# A nanobody against a fimbrial protein

The target is a fimbrial protein from Gammaproteobacteria: MRSSSAIPVRACRTHPVLPISAGVLVCQKTWLRASLLGLGIATSYFPLAANAVLTQVMTQRVVVHAVAVASACRVVVEGDSVGSNRLSFGVYNKGTGNAPVARPLTFWLYEEGATIPGCSAFLVSPLASVRFGNLGQLDAGGVITRGAGGHVRVDIRAADPQADYRGAITAQSAQVNYPSAFAAQGRLAFLAKPVALEQASAGEYRGTLSFVVTYN

The starting nanobody, numbered sequentially like the target, is: QVQLQESGGGLVQPGGSLRLSCAASGFTVSEYWVGWFRQAPGKEREFVAASLALAGVTNYADSVKGRFTISTDNAKNTVYLQMNSLNSGDTAVYYCAAADWNVPYRGRQQYYAYWGQGTQVTVSS

Backbone model:
Amino acid sequence: MRSSSAIPVRACRTHPVLPISAGVLVCQKTWLRASLLGLGIATSYFPLAANAVLTQVMTQRVVVHAVAVASACRVVVEGDSVGSNRLSFGVYNKGTGNAPVARPLTFWLYEEGATIPGCSAFLVSPLASVRFGNLGQLDAGGVITRGAGGHVRVDIRAADPQADYRGAITAQSAQVNYPSAFAAQGRLAFLAKPVALEQASAGEYRGTLSFVVTYN
Amino acid sequence: QVQLQESGGGLVQPGGSLRLSCAASGFTVSEYWVGWFRQAPGKEREFVAASLALAGVTNYADSVKGRFTISTDNAKNTVYLQMNSLNSGDTAVYYCAAADWNVPYRGRQQYYAYWGQGTQVTVSS
Repeated sequence: MRSSSAIPVRACRTHPVLPISAGVLVCQKTWLRASLLGLGIATSYFPLAANAVLTQVMTQRVVVHAVAVASACRVVVEGDSVGSNRLSFGVYNKGTGNAPVARPLTFWLYEEGATIPGCSAFLVSPLASVRFGNLGQLDAGGVITRGAGGHVRVDIRAADPQADYRGAITAQSAQVNYPSAFAAQGRLAFLAKPVALEQASAGEYRGTLSFVVTYN
Repeated sequence: QVQLQESGGGLVQPGGSLRLSCAASGFTVSEYWVGWFRQAPGKEREFVAASLALAGVTNYADSVKGRFTISTDNAKNTVYLQMNSLNSGDTAVYYCAAADWNVPYRGRQQYYAYWGQGTQVTVSS
């Protein structure tokens, strides 16, 4: 703080932190010039620091891994690509107003050794099922993520009209049934979208969603 | 501003074919349920077909299955309805409609938030 505290007889204005002794003349002139230079430097730093902080607060990245735990047939997950169980939602920037983009998630089922989709194992019963989630992977809002601060969830829903449940996959609603003839074709389609991003901190969020494919 | 514009309607003979187009603006068609409803004079509007192109999923009313095909051109942001083997029962105003991917009932008109103005299809000899 620039205090206009008492100035010594030798024009050395002393503040308690600034000595006035033998350096009185050097003190006053040097401090005055240094004060002017310091003010200019401080002004230059302030705008850059503010911009950096605002940019970092604006970006979020969400990733979920879909993990087959058990299946009646061999499962190939198509997340980011065929054979990838990773599903990336890209970068959401709150400052641009972009909405989160939905991403496809497909479970392909194959007979052992087959190169085309199909799962005849389902035909022994009228229904095939996908059951989602182990303890701690789902709550009422969807797939739980961990990372930066906030309650980011991933809303995943079955997309096939033949699915008996097409709402959000949650801890309370985590099973989807299909007619066996449909499921035996070997393609179960889902869409996923991150939610609750607006109130969550910038940074990365990661989740895992286990699933089991069986017949009933 | 979301807009849907149908085109391709007209007069066609029984057994003929027609292709309807629904050009969309203000949203990406592949991320929505986009489909077709029709309304004959004095009748209730009825579901015809819908697709969710991002997921590779289609759904058809029983009365048109095997005769009609829905498809999507993402580059043009347009959904098509190819109608083959037309008969007099297909005469109606056809409406394009869109619903968010997360609605639970894809064949019911109350879940479709956006509608086109309609295009007339007439099947007569």

All structures, and all verdicts on binding, come from computation rather than measurement.

## CDR3 and the surface around target R157

Following N102L, the complex shows greatly improved predicted binding. The binder's N102, in CDR3, lies against target R157 and forms a backbone hydrogen bond with it. Leucine preserves both interactions and may be a better partner for the aliphatic stem of the arginine. The benefit could also be indirect, since binder W101 now reaches target A102, while binder W33 and Y105 settle against target P161. This variant becomes the incumbent.

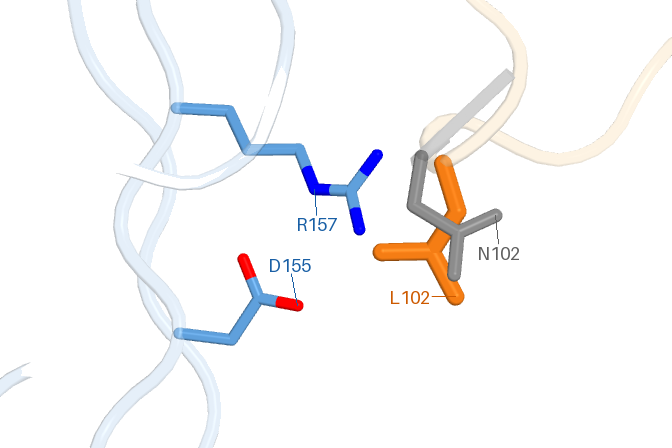
Binder N102L beside target D155 and R157, with the old side chain in gray, the new one in orange and target residues in blue. The close-ups each come from a single predicted structure, whose polar contacts are dashed; only those that persist from model to model count as bonds in the text.

In the E31S+W101T variant, the binder's modelled hold on the target is far weaker. Binder E31, in CDR1, only grazes target V101 and A102, whereas W101, in CDR3, spreads across target A102, R157, L191 and K193. With both replaced, no reliable binding arrangement emerges. Loss of the broad indole ring is the likelier cause, although the paired mutations cannot establish this.

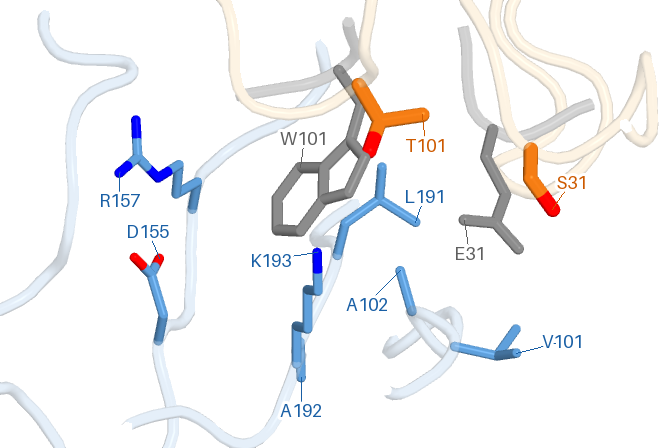
Binder E31S+W101T with target V101, A102, R157, L191 and K193.

The A55D+L102W double substitution is predicted to reduce affinity sharply. In the incumbent, A55 of CDR2 touches target L191 and makes a backbone hydrogen bond to target R187, while binder L102 rests on target R157. The variant cannot be placed on the target with confidence. A carboxylate may be costly to bury beside a leucine, or tryptophan may be too large for its site; either could account for the result.

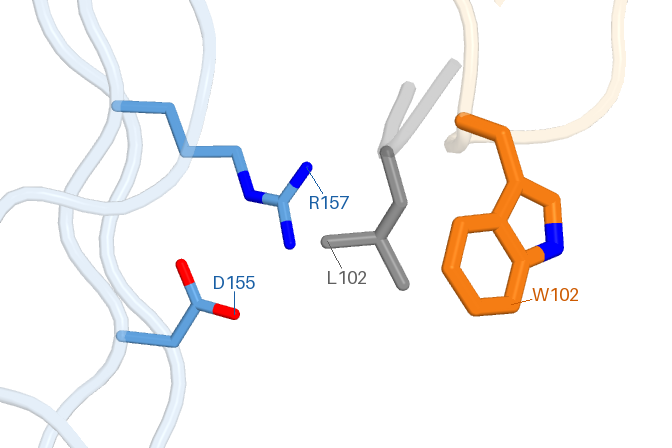
Binder L102W near target D155 and R157, with the variant laid onto the earlier design's pose.

## CDR1 and CDR2 along target P161 and L191

Our calculations indicate that W33F disfavors complex formation. The binder's W33, in CDR1, leans on P161 in a target loop, a familiar pairing of an aromatic ring with proline. Phenylalanine gives up this contact and only brushes target A159. The smaller ring appears to lack the necessary reach, and a new contact between binder V57 and target D160 does not compensate.

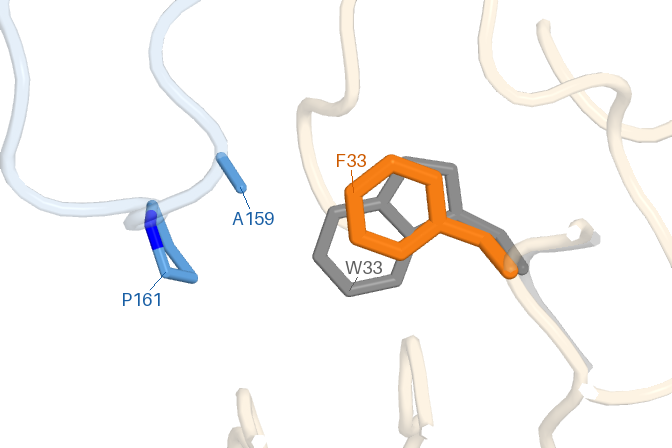
Binder W33F beside target A159 and P161.

Relative to the incumbent, L54S+P104S seems, in the models, to disfavor complex formation strongly. Binder L54, in CDR2, covers a nonpolar patch formed by target A102, P104 and L191. The binder's own P104, in CDR3, makes only glancing contact with target R166. The variant finds no convincing position on the target. Serine probably leaves the patch poorly covered, but removing the proline could also loosen CDR3.

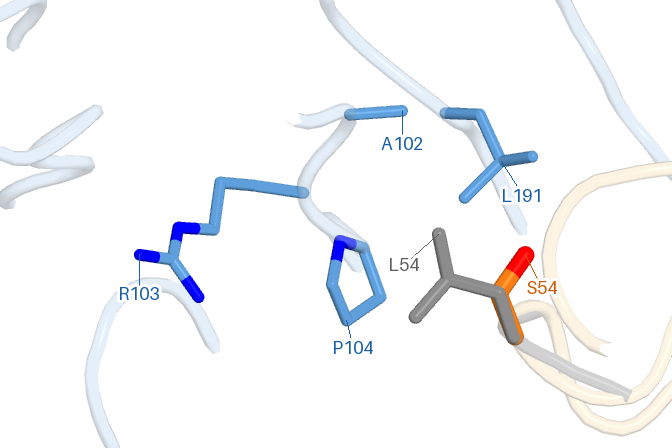
Binder L54S near target A102, R103, P104 and L191, with the variant superimposed on the earlier design's pose.

Following G56V+N59F, the complex shows impaired binding in the prediction. In the incumbent's CDR2, G56 lies at the edge of contact with target R187, and N59 rests against target P161. The valine makes a backbone hydrogen bond to R187 and the phenylalanine still meets P161, but binder Y105 loses its contact with that proline. Crowding is a possible explanation, though neither mutation can be singled out.

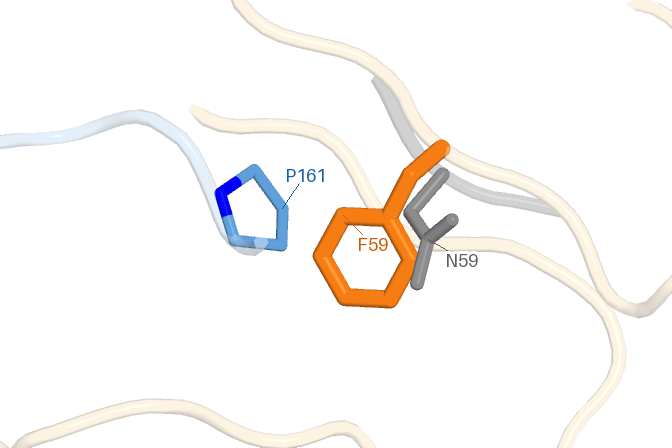
Binder N59F beside target P161.

In the N59Y variant, the binder's hold on the target is computed to be weaker. Tyrosine maintains the contact with target P161, but binder Y105 loses both its packing there and its backbone hydrogen bond to target R166. Binder P104 forms a backbone bond to R166 instead. Both aromatic replacements at position 59 thus coincide with changes at Y105, suggesting that a ring here disturbs the neighboring CDR3.

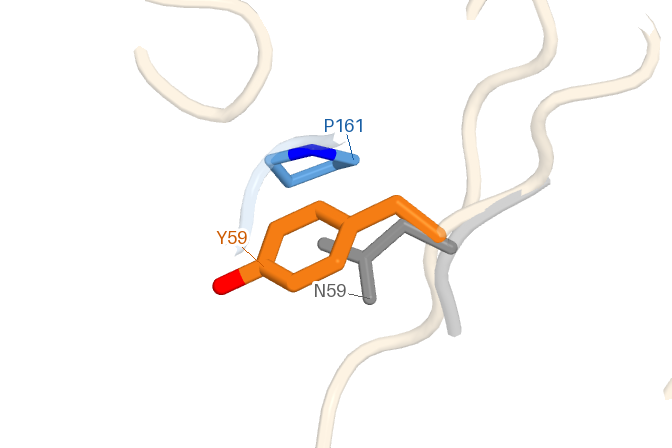
Binder N59Y beside target P161.

The L54H substitution greatly reduces predicted affinity. The binder's leucine fits against target A102, P104 and L191, whereas histidine yields no dependable model of the complex. This mutation isolates position 54, and it suggests that a flat, polar imidazole is a poor match for a patch of aliphatic side chains.

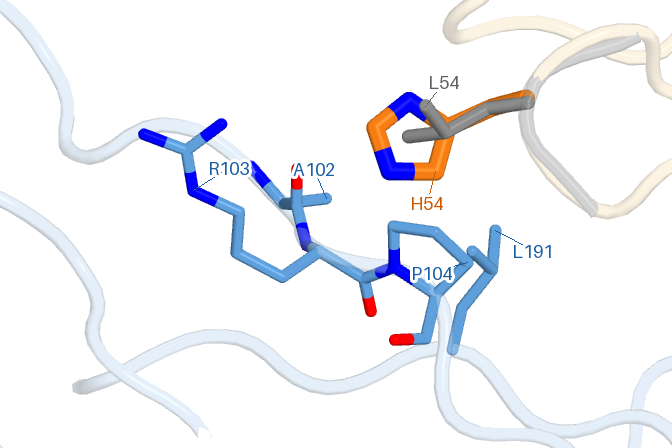
Binder L54H near target A102, R103, P104 and L191, with the variant laid onto the earlier design's pose.

Our calculations indicate that A55Q strongly disfavors complex formation. Glutamine retains the alanine's contact with target L191 and its backbone bond to target R187. It also packs against target P104, A159, A189 and F190, and adds hydrogen bonds to target T106 and R187 and to the backbone of target L105 and F190. Elsewhere, binder W33 parts from target P161.

These contacts do not readily explain so large a penalty. Burying a long polar side chain may cost more in desolvation and strain than its new bonds repay.

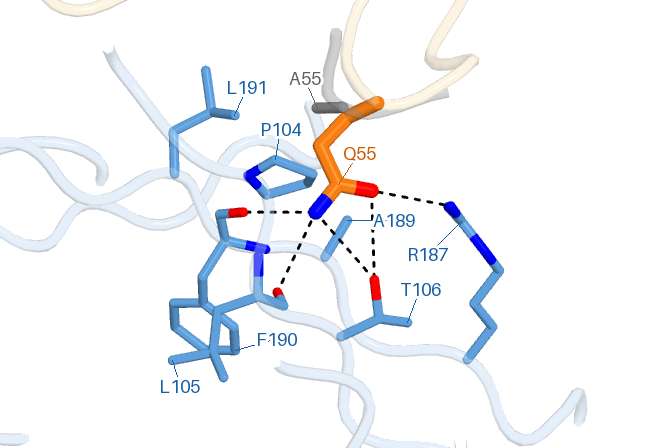
Binder A55Q among target P104, L105, T106, R187, A189, F190 and L191.

Relative to the incumbent, V57W is predicted to disfavor complex formation heavily. The binder's compact V57, in CDR2, sits against target loop residues A159 and P161. With tryptophan there, the binding geometry becomes uncertain, plausibly because the indole cannot fit without pushing CDR2 away from the target.

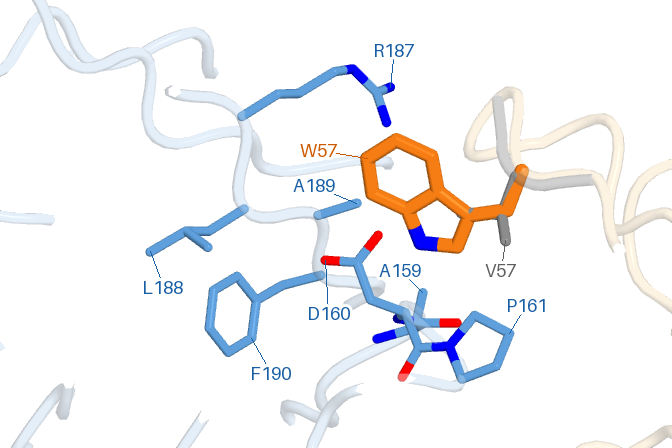
Binder V57W near target A159 to P161 and R187 to F190, with the variant superimposed on the earlier design's pose.

## The target's R166 loop and P104 patch

Following Y105N, the complex shows essentially unchanged predicted binding. Asparagine at this CDR3 position gives up the tyrosine's packing against target P161 but keeps the backbone hydrogen bond to target R166, and binder V57 gains contact with target D160. The ring therefore seems dispensable, so its lost packing is unlikely by itself to explain the results at binder position 59. The incumbent still carries only N102L.

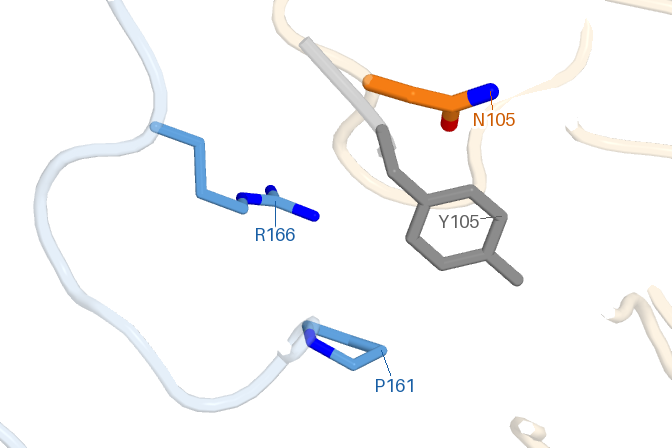
Binder Y105N with target P161 and R166.

In the L54V variant, the binder's expected hold on the target is far weaker. Valine is nonpolar like leucine, yet the fit against target A102, P104 and L191 gives way to a poorly defined complex. Valine is shorter and branches closer to the backbone. Together with the histidine and serine variants, this suggests that the patch requires leucine's reach and shape as well as its hydrophobicity.

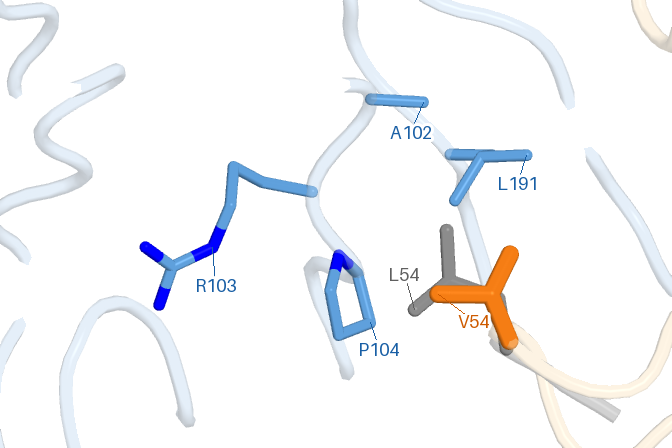
Binder L54V beside target A102, R103, P104 and L191.

## The flanks and center of CDR3

The A99E+L102T double substitution enhances predicted affinity. Binder position 99 makes no lasting contact with the target as either alanine or glutamate. T102 keeps the packing and backbone bond to target R157, while binder W101 extends to target A192 and binder V57 meets target D160.

Asparagine, leucine and threonine all make the same kinds of contact at position 102, so their differences may lie in how CDR3 is shaped. Glutamate might also complement the target's nearby basic residues at a distance. The contributions cannot be separated, and both mutations pass into the new incumbent.

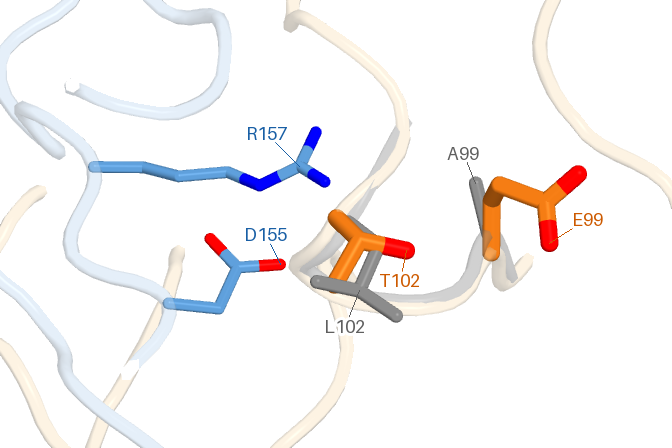
Binder A99E+L102T with target D155 and R157.

Our calculations indicate that Q110G favors complex formation. Neither glutamine nor glycine at this CDR3 position touches the target consistently. Elsewhere, binder P104 closes against target R166, and binder V57 releases target D160. The effect is presumably indirect, with glycine perhaps allowing the loop a more suitable conformation. Q110G joins A99E and T102 in the incumbent.

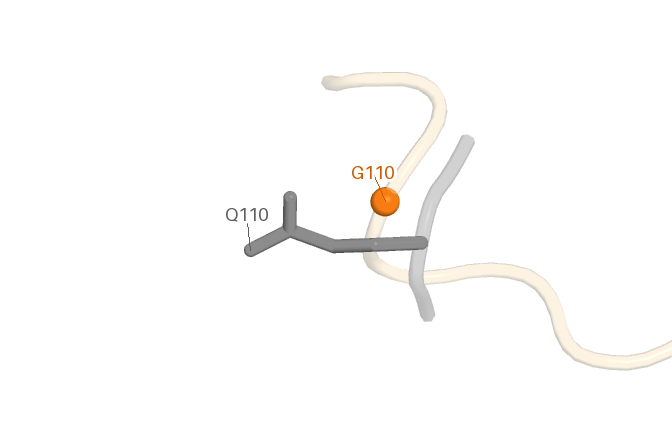
Binder Q110G, with no target residue close enough to be drawn.

Relative to the incumbent, W101K seems to disfavor the modelled complex severely. Binder W101 spans target A102, R157, L191, A192 and K193, whereas lysine offers only a backbone hydrogen bond to R157. The nanobody shifts, losing the backbone bonds from its G56 to target R187 and from its T102 to target R157, along with the contact of its V57 with target P161. A slender lysine probably cannot replace the indole's surface, and its charge may be unwelcome near R157 and K193.

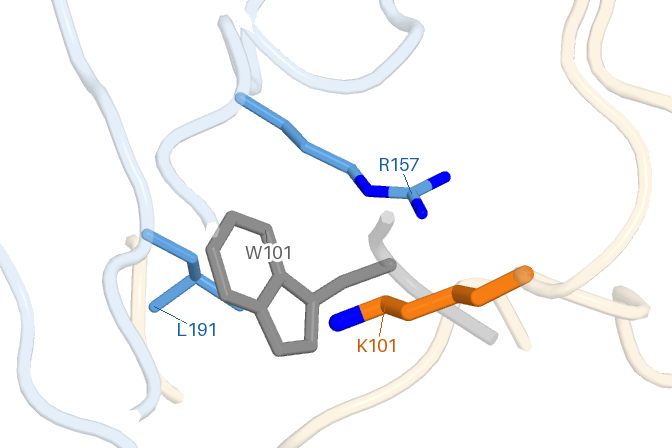
Binder W101K near target R157 and L191, with the old binder laid onto the new pose.

Following W101I+Y105W, the complex shows greatly impaired predicted binding. Binder I101 has no stable contact with the target. The nanobody repositions so that its residue 105, formerly at target P161 and R166, occupies the vacated site on target A102, R157, L191, A192 and K193, with a backbone bond to R157.

Binder E31, L52 and Q109 gain contacts with target A102, A159 and R166, respectively, but binder T102 loses its bond to R157 and binder P104 leaves R166. The site appears to attract tryptophan, yet supplying one from another position does not rescue this variant.

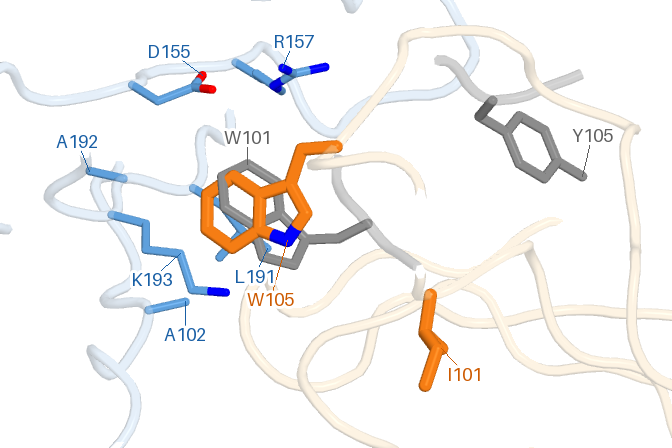
Binder W101I+Y105W near target A102, R157, L191, A192 and K193, with the old binder laid onto the new pose.

## The interface as a whole

The best design carries A99E+N102T+Q110G relative to the starting nanobody and is predicted to bind far better, through a confidently modelled interface.

Its sequence is: QVQLQESGGGLVQPGGSLRLSCAASGFTVSEYWVGWFRQAPGKEREFVAASLALAGVTNYADSVKGRFTISTDNAKNTVYLQMNSLNSGDTAVYYCAAEDWTVPYRGRQGYYAYWGQGTQVTVSS

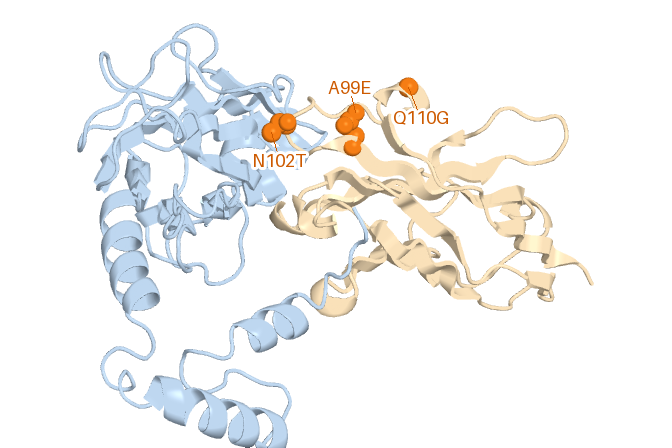
The whole final complex, with the target in pale blue, the binder in pale orange and side chains that differ from the start as orange spheres.

The predictions favor a binder anchored by L54 and W101. Leucine suits the nonpolar patch of target A102, P104 and L191, while tryptophan covers the adjoining surface out to target R157 and K193. Binder L52 adds packing against target L191, and the small A55 and G56 provide backbone bonds to target R187. Around target P161, the models prefer the binder's large W33 alongside its compact V57 and N59.

In CDR3, the favored designs keep backbone bonds from position 102 to target R157 and from position 105 to target R166. Leucine serves at 102, as does threonine when paired with E99, and position 105 accepts tyrosine or asparagine. Glycine at 110 helps without a steady contact of its own.

The predictions argue against shortening binder L54 or making it polar, replacing or relocating W101, putting larger polar residues at 55, and putting aromatic rings at 57 or 59. They favor preserving the close fit of CDR2 and both interface tryptophans, and seeking gains in the CDR3 residues around W101.